# Mutating a nanobody against the molybdopterin synthase catalytic subunit

Target, the molybdopterin synthase catalytic subunit from Planctomycetota: MNGSAPDSEPSRPQDRIDVAIEPGGLVPSDPATFQREEEAIGGECVFRGRTRPELHPEHGALLALDYESHPTLALQSLRTIATDVVTTFGLTALSIRHASGPVAIGETSVEIVAIAGHRDAAFGGCREAIDRLKRETPIWKRERWTETTTWSDAATPIESPGHEHGENP

Starting binder, a 118-residue nanobody (VHH): EVQLQASGGGLVQPGGSLRLSCAASGIIVSDYFMSWYRQAPGKQREVVATITIGGTPLYQDSVEGRFTISRDMAKNTVYLQMNSLKPEDTAVYFCNAIRQDDGLLDYWGQGTQVTVSS

Numbering runs sequentially along each chain, not by an antibody scheme. All structures and outcomes here were computed, and none was tested experimentally.

The target site combined His70 and nearby helix residues Leu73, Gln76 and Ser77 with a stretch running from a helix end (Lys134 to Glu136) through a loop (Thr137, Pro138) into a strand (Ile139 to Arg142).

In the starting binder, Phe33 of CDR1 lay across that loop. Framework residues Tyr37 and Val47 met the target's His70, CDR2 reached both helices, and CDR3 met the strand. Each design was built on the best so far, called the template.

## F33V and Q100W

The F33V/Q100W design was predicted to bind less strongly than the template. Binder Phe33 had rested against target Glu136, Thr137, Pro138 and Trp140, while Gln100 in CDR3 touched target Lys134 and hydrogen-bonded to the backbone of Ile139.

The variant could not be placed reliably. Shrinking one side chain and replacing a polar amide with a bulky indole could each have hurt, and neither mutation was kept.

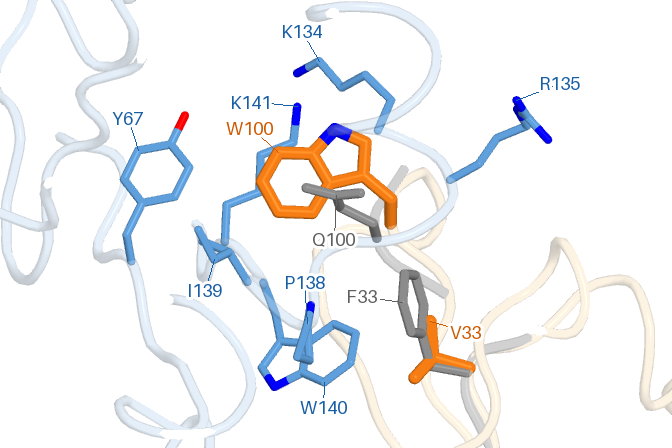
F33V and Q100W laid onto the earlier pose, with old side chains gray, new ones orange and target residues, including Lys134, Pro138 and Trp140, blue. Throughout, dashed lines are the polar contacts of just the one model drawn; the text follows the consensus of the predictions, so the two can differ.

## F33I

In the model, F33I left the nanobody better at binding, and it became the template. Isoleucine kept the contacts with target Pro138 and Trp140 but gave up Glu136 and Thr137, suggesting that an aliphatic group on the nonpolar pair was enough.

The binder also shifted. Its Ser35 took over from Tyr37 in hydrogen-bonding to target His70, and its Thr50 settled against that histidine. Binder Thr52 gained a hydrogen bond to the target's Arg135 backbone, while binder Gln100 left target Lys134.

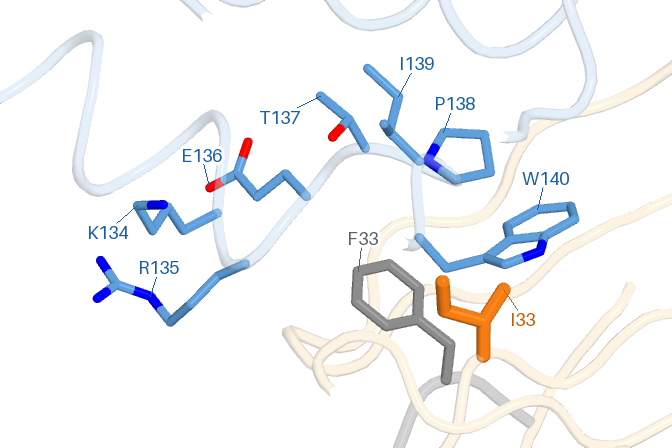
F33I beside the target stretch from Lys134 to Trp140.

## S35H

Once S35H was introduced, the predicted interaction weakened sharply, so serine stayed. This CDR1 residue had been hydrogen-bonding to target His70. No dependable pose emerged with histidine, whose ring may have been too large for the space a hydroxyl had occupied.

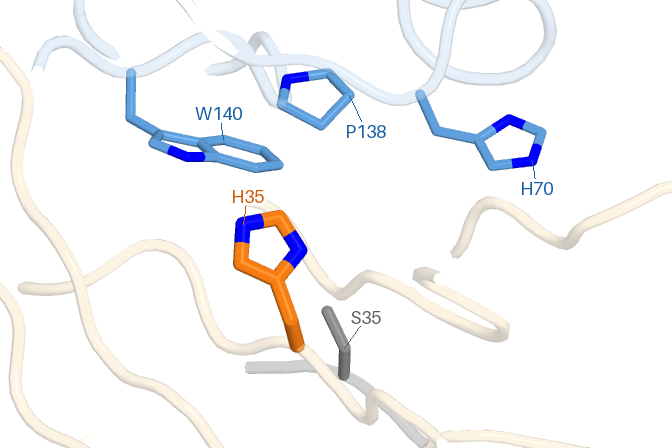
S35H with target His70, Pro138 and Trp140.

## I33V

As for I33V, computed binding got much worse, and the mutation was dropped. Binder Ile33 had leaned on target Pro138 and Trp140, whereas the valine design had no trustworthy pose. Valine is just one carbon smaller, so position 33 probably needed a minimum reach to cover those rings.

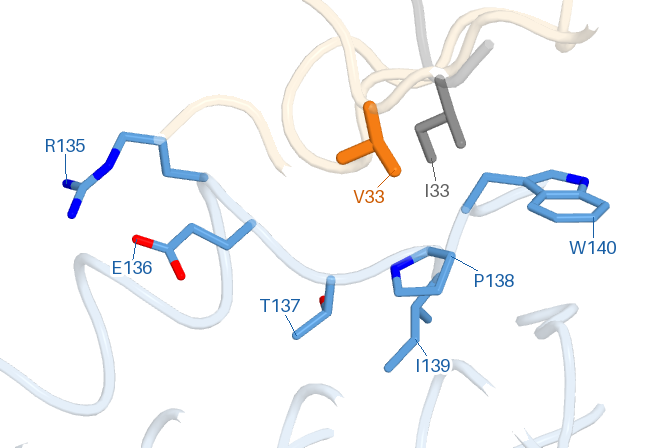
I33V with the target stretch from Arg135 to Trp140.

## T52E

The T52E design was predicted to bind far less strongly than the template and was discarded. Thr52 in CDR2 had hydrogen-bonded to the target's Arg135 backbone and nestled against Glu136 and Thr137.

The new placement was uncertain, but the chemistry suggested a cause. A glutamate carboxylate cannot donate a hydrogen bond as a hydroxyl does, and it would bring negative charge close to target Glu136.

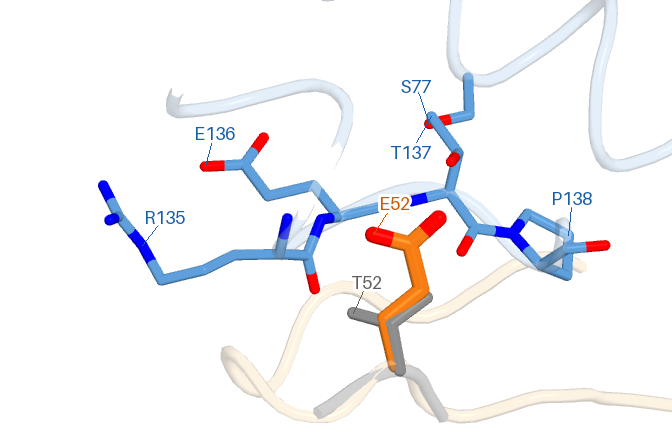
T52E laid onto the earlier pose, near target Arg135, Glu136 and Thr137.

## I33L and T50V

In the model, I33L with T50V made a far better binder, and both entered the template. Binder Leu33 covered target Pro138 and Trp140, as isoleucine had. In CDR2, Thr50 had hydrogen-bonded to target His70 and pressed against His70, Leu73 and Pro138. Valine, similar in shape but lacking the hydroxyl, only grazed them.

As the pose moved, target His70 regained its hydrogen bond with binder Tyr37 and lost the one with Ser35. Binder Leu104 reached target Glu143, while binder Leu58 and Tyr59 lost their respective packing and backbone hydrogen bond with target Gln76. A more nonpolar face may have seated better, but neither mutation could be credited alone.

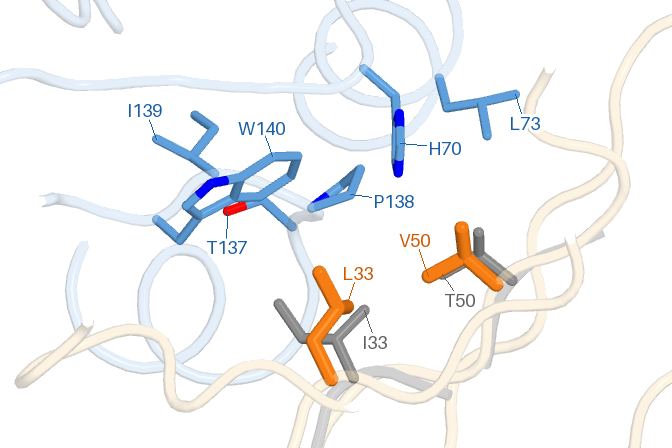
I33L and T50V with target His70, Leu73, Pro138 and Trp140.

## L33F

With L33F in place, the modelled interaction weakened greatly, so leucine was retained. The ring lay against target Arg135, Glu136 and Thr137 instead of Pro138 and Trp140. The binder shifted, and its Tyr107 picked up target Ala155, but its Thr52 and Gly54 both lost hydrogen bonds to the target's Arg135 backbone.

Together with the earlier results, this suggested a size window at position 33, with valine too short and phenylalanine bulky enough to displace CDR2.

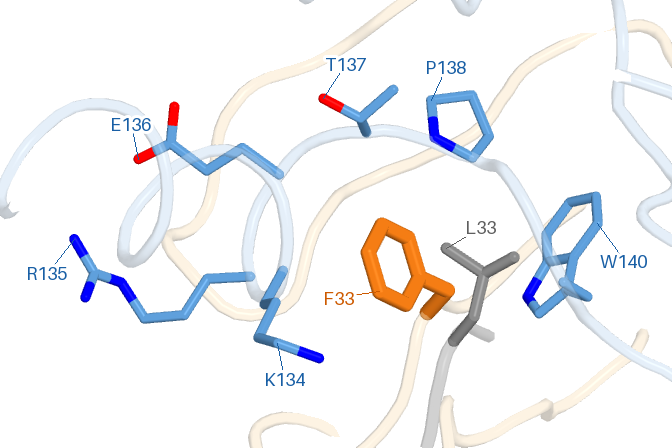
L33F among target Arg135, Glu136, Thr137, Pro138 and Trp140.

## R99K

When it came to R99K, predicted binding stayed about where it was, and the template was unchanged. The pose moved, but neither arginine nor lysine at this CDR3 position held a lasting target contact, and the swap preserved the positive charge.

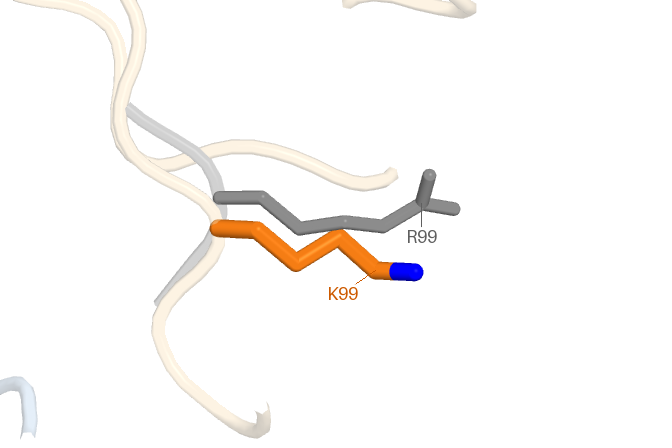
R99K, with no target residue close enough to be drawn.

## R99K and L104A

The R99K/L104A design was predicted to bind more strongly than the template and replaced it. Binder Lys99 now brushed target Trp140. Further along CDR3, Leu104 had rested on target Glu143, whereas alanine only skimmed Arg142. The pose shifted, and binder Ile53 lost its backbone hydrogen bond to target Arg135.

Since R99K alone had been neutral, L104A was the likelier contributor, by itself or in combination. Removing a greasy side chain from beside a carboxylate may have helped, though the contacts did not clearly explain the gain.

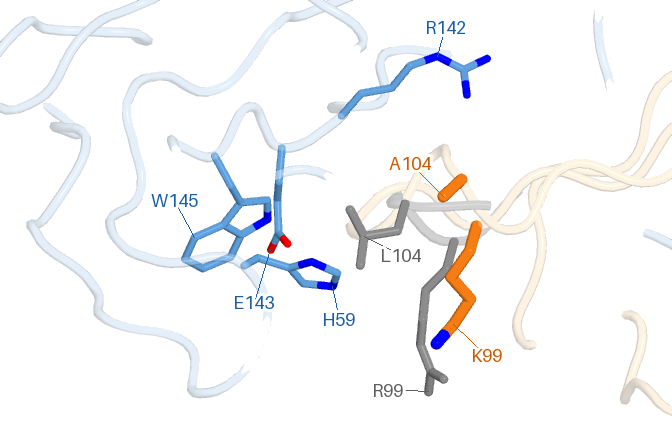
L104A and R99K with target His59, Arg142, Glu143 and Trp145.

## I53M

In the model, I53M left the nanobody worse at binding and was not kept. Like isoleucine, methionine at this CDR2 position lay against target Arg135, and in the shifted pose it even restored the backbone hydrogen bond to that residue. The contacts therefore did not account for the loss, although methionine's greater flexibility was a possible cost.

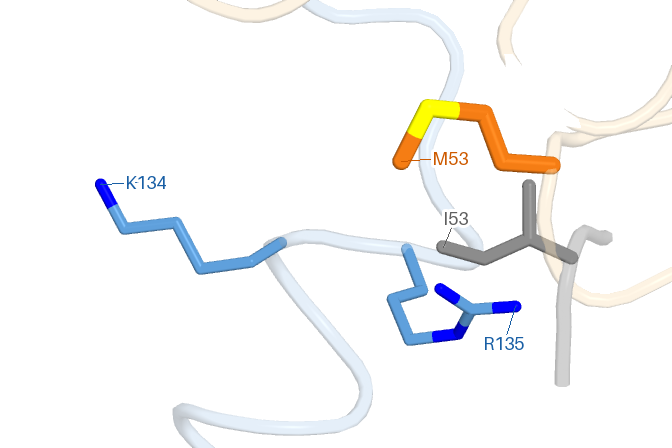
I53M beside target Lys134 and Arg135.

## G54Y and I98V

Once G54Y and I98V were introduced, the computed interaction weakened severely, and both were dropped. Gly54 in CDR2 had made a backbone-to-backbone hydrogen bond with target Arg135, which tyrosine exchanged for packing against Arg135 and Glu136. As the binder moved, its Thr52 lost both its hydrogen bond to target Arg135 and its contact with Thr137.

In CDR3, Val98 still touched target Trp140, as Ile98 had. The visible damage thus pointed toward the tyrosine, but the pair did not isolate it.

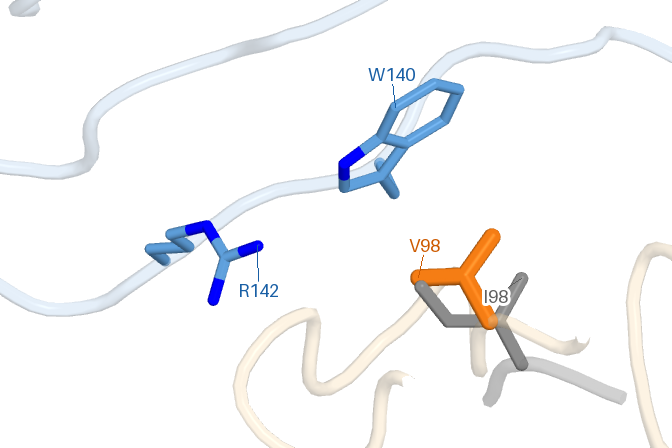
I98V with target Trp140 and Arg142.

## T56Q and K99E

For T56Q with K99E, predicted binding got worse, and the template stood. Position 56 in CDR2 still contacted target Glu136, and position 99 in CDR3 still only brushed target Trp140.

The differences lay elsewhere in a shifted pose. Binder Ala104 gained a backbone hydrogen bond with target Lys141, but binder Ile53 came off target Arg135 and binder Gly103 lost its hydrogen bond to target Arg142. Either the longer side chain or the charge reversal could have been responsible.

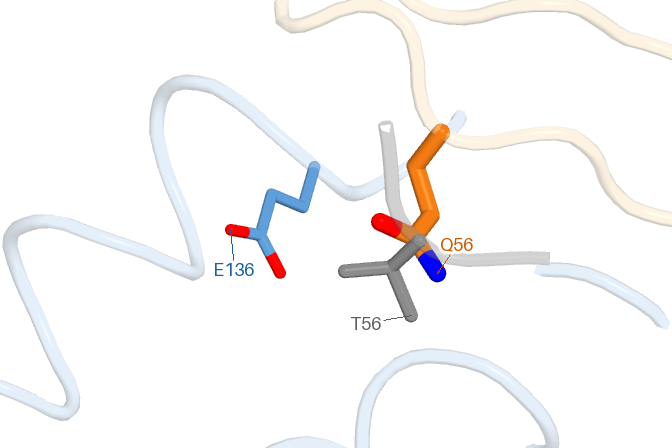
T56Q beside target Glu136.

## Y59I

The Y59I design was expected to bind about as strongly as the template and was not adopted. Both side chains at this CDR2 position made only glancing contact with target Leu73 and Gln76, so the aromatic ring probably contributed little.

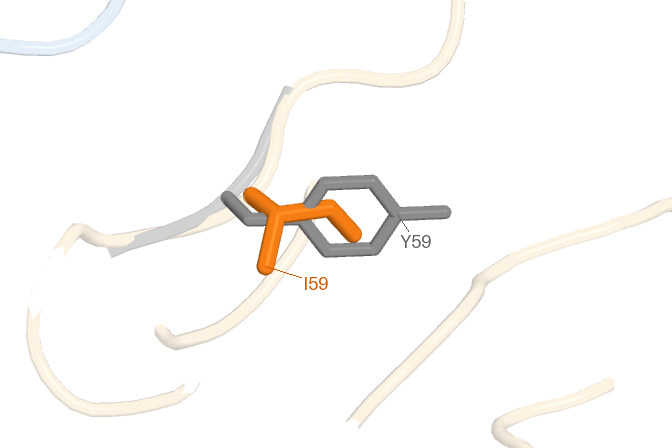
Y59I, with the old binder laid onto the new pose and no target residue near enough to be drawn.

## G54D

In the model, G54D left the nanobody far worse at binding, so glycine stayed. Binder Gly54 had bonded backbone to backbone with target Arg135, and the aspartate design could not be positioned with confidence.

Repulsion from target Glu136 was plausible. However, the design with uncharged tyrosine here had also fared badly, so a need for glycine's small size or backbone freedom would fit both results.

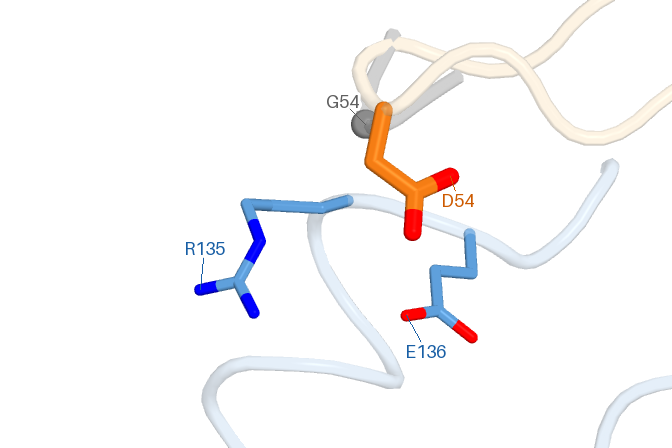
G54D with target Arg135 and Glu136.

## I53L and I98L

After I53L and I98L went in, the predicted interaction weakened drastically, and neither was carried forward. Binder Ile53 had lain against target Arg135, and binder Ile98 against target Trp140. The double mutant gave no reliable pose. Leucine has the same volume as isoleucine but branches further from the backbone, so shape probably mattered at one or both positions.

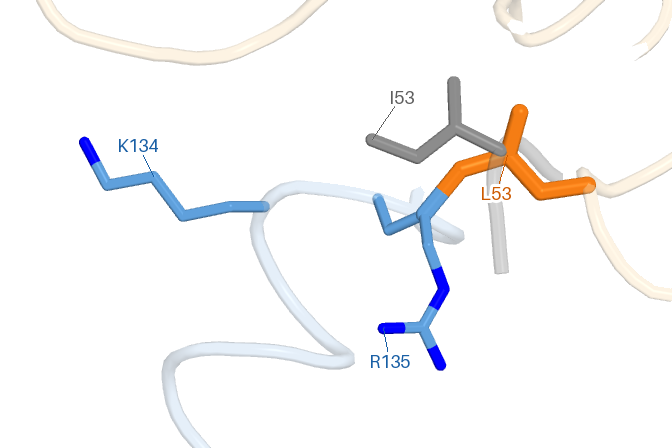
I53L beside target Lys134 and Arg135.

## A104R

With A104R, computed binding remained roughly level, and alanine was kept. Binder Ala104 had skimmed target Arg142, whereas arginine reached target Trp151 in a shifted pose. Tolerance of such a long side chain argued against small size alone explaining the earlier gain with L104A.

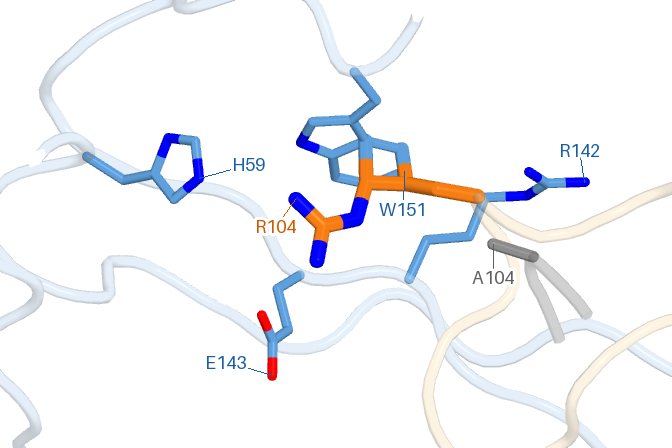
A104R with target His59, Arg142, Glu143 and Trp151.

## The best design and what the target favored

The best design carried F33L, T50V, R99K and L104A: EVQLQASGGGLVQPGGSLRLSCAASGIIVSDYLMSWYRQAPGKQREVVAVITIGGTPLYQDSVEGRFTISRDMAKNTVYLQMNSLKPEDTAVYFCNAIKQDDGALDYWGQGTQVTVSS

It was predicted to bind far better than the starting nanobody, with a confidently modelled interface.

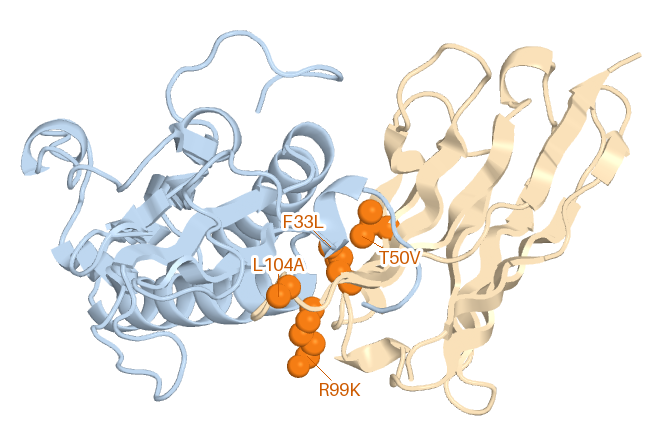
The whole final complex, with the target pale blue, the binder pale orange and side chains that differ from the start as orange spheres.

The predictions favored a medium-sized aliphatic side chain, leucine or isoleucine, at binder position 33, over target Pro138 and Trp140. Binder Ile98 also covered that tryptophan, while binder Val47, Val50 and Leu58 gathered around target Leu73.

Polar contacts surrounded this nonpolar core. At target Arg135, the favored CDR2 arrangement was a small hydrogen-bond donor at 52, isoleucine at 53 and glycine at 54. In CDR3, Gln100 and Gly103 hydrogen-bonded to the target strand's backbone, and Asp106 formed a salt bridge with target Arg142. Framework Tyr37 and Asp61 hydrogen-bonded to target His70 and Gln76, respectively. These CDR3 and framework bonds were not tested individually.

Binder positions 59, 99 and 104 tolerated some variation. The predictions argued against valine or phenylalanine at 33, histidine in place of the small Ser35, methionine at 53, and acidic residues at 52 or 54 beside target Glu136. They also favored keeping Gly54, and with it the close approach of CDR2 to the target's Arg135 backbone.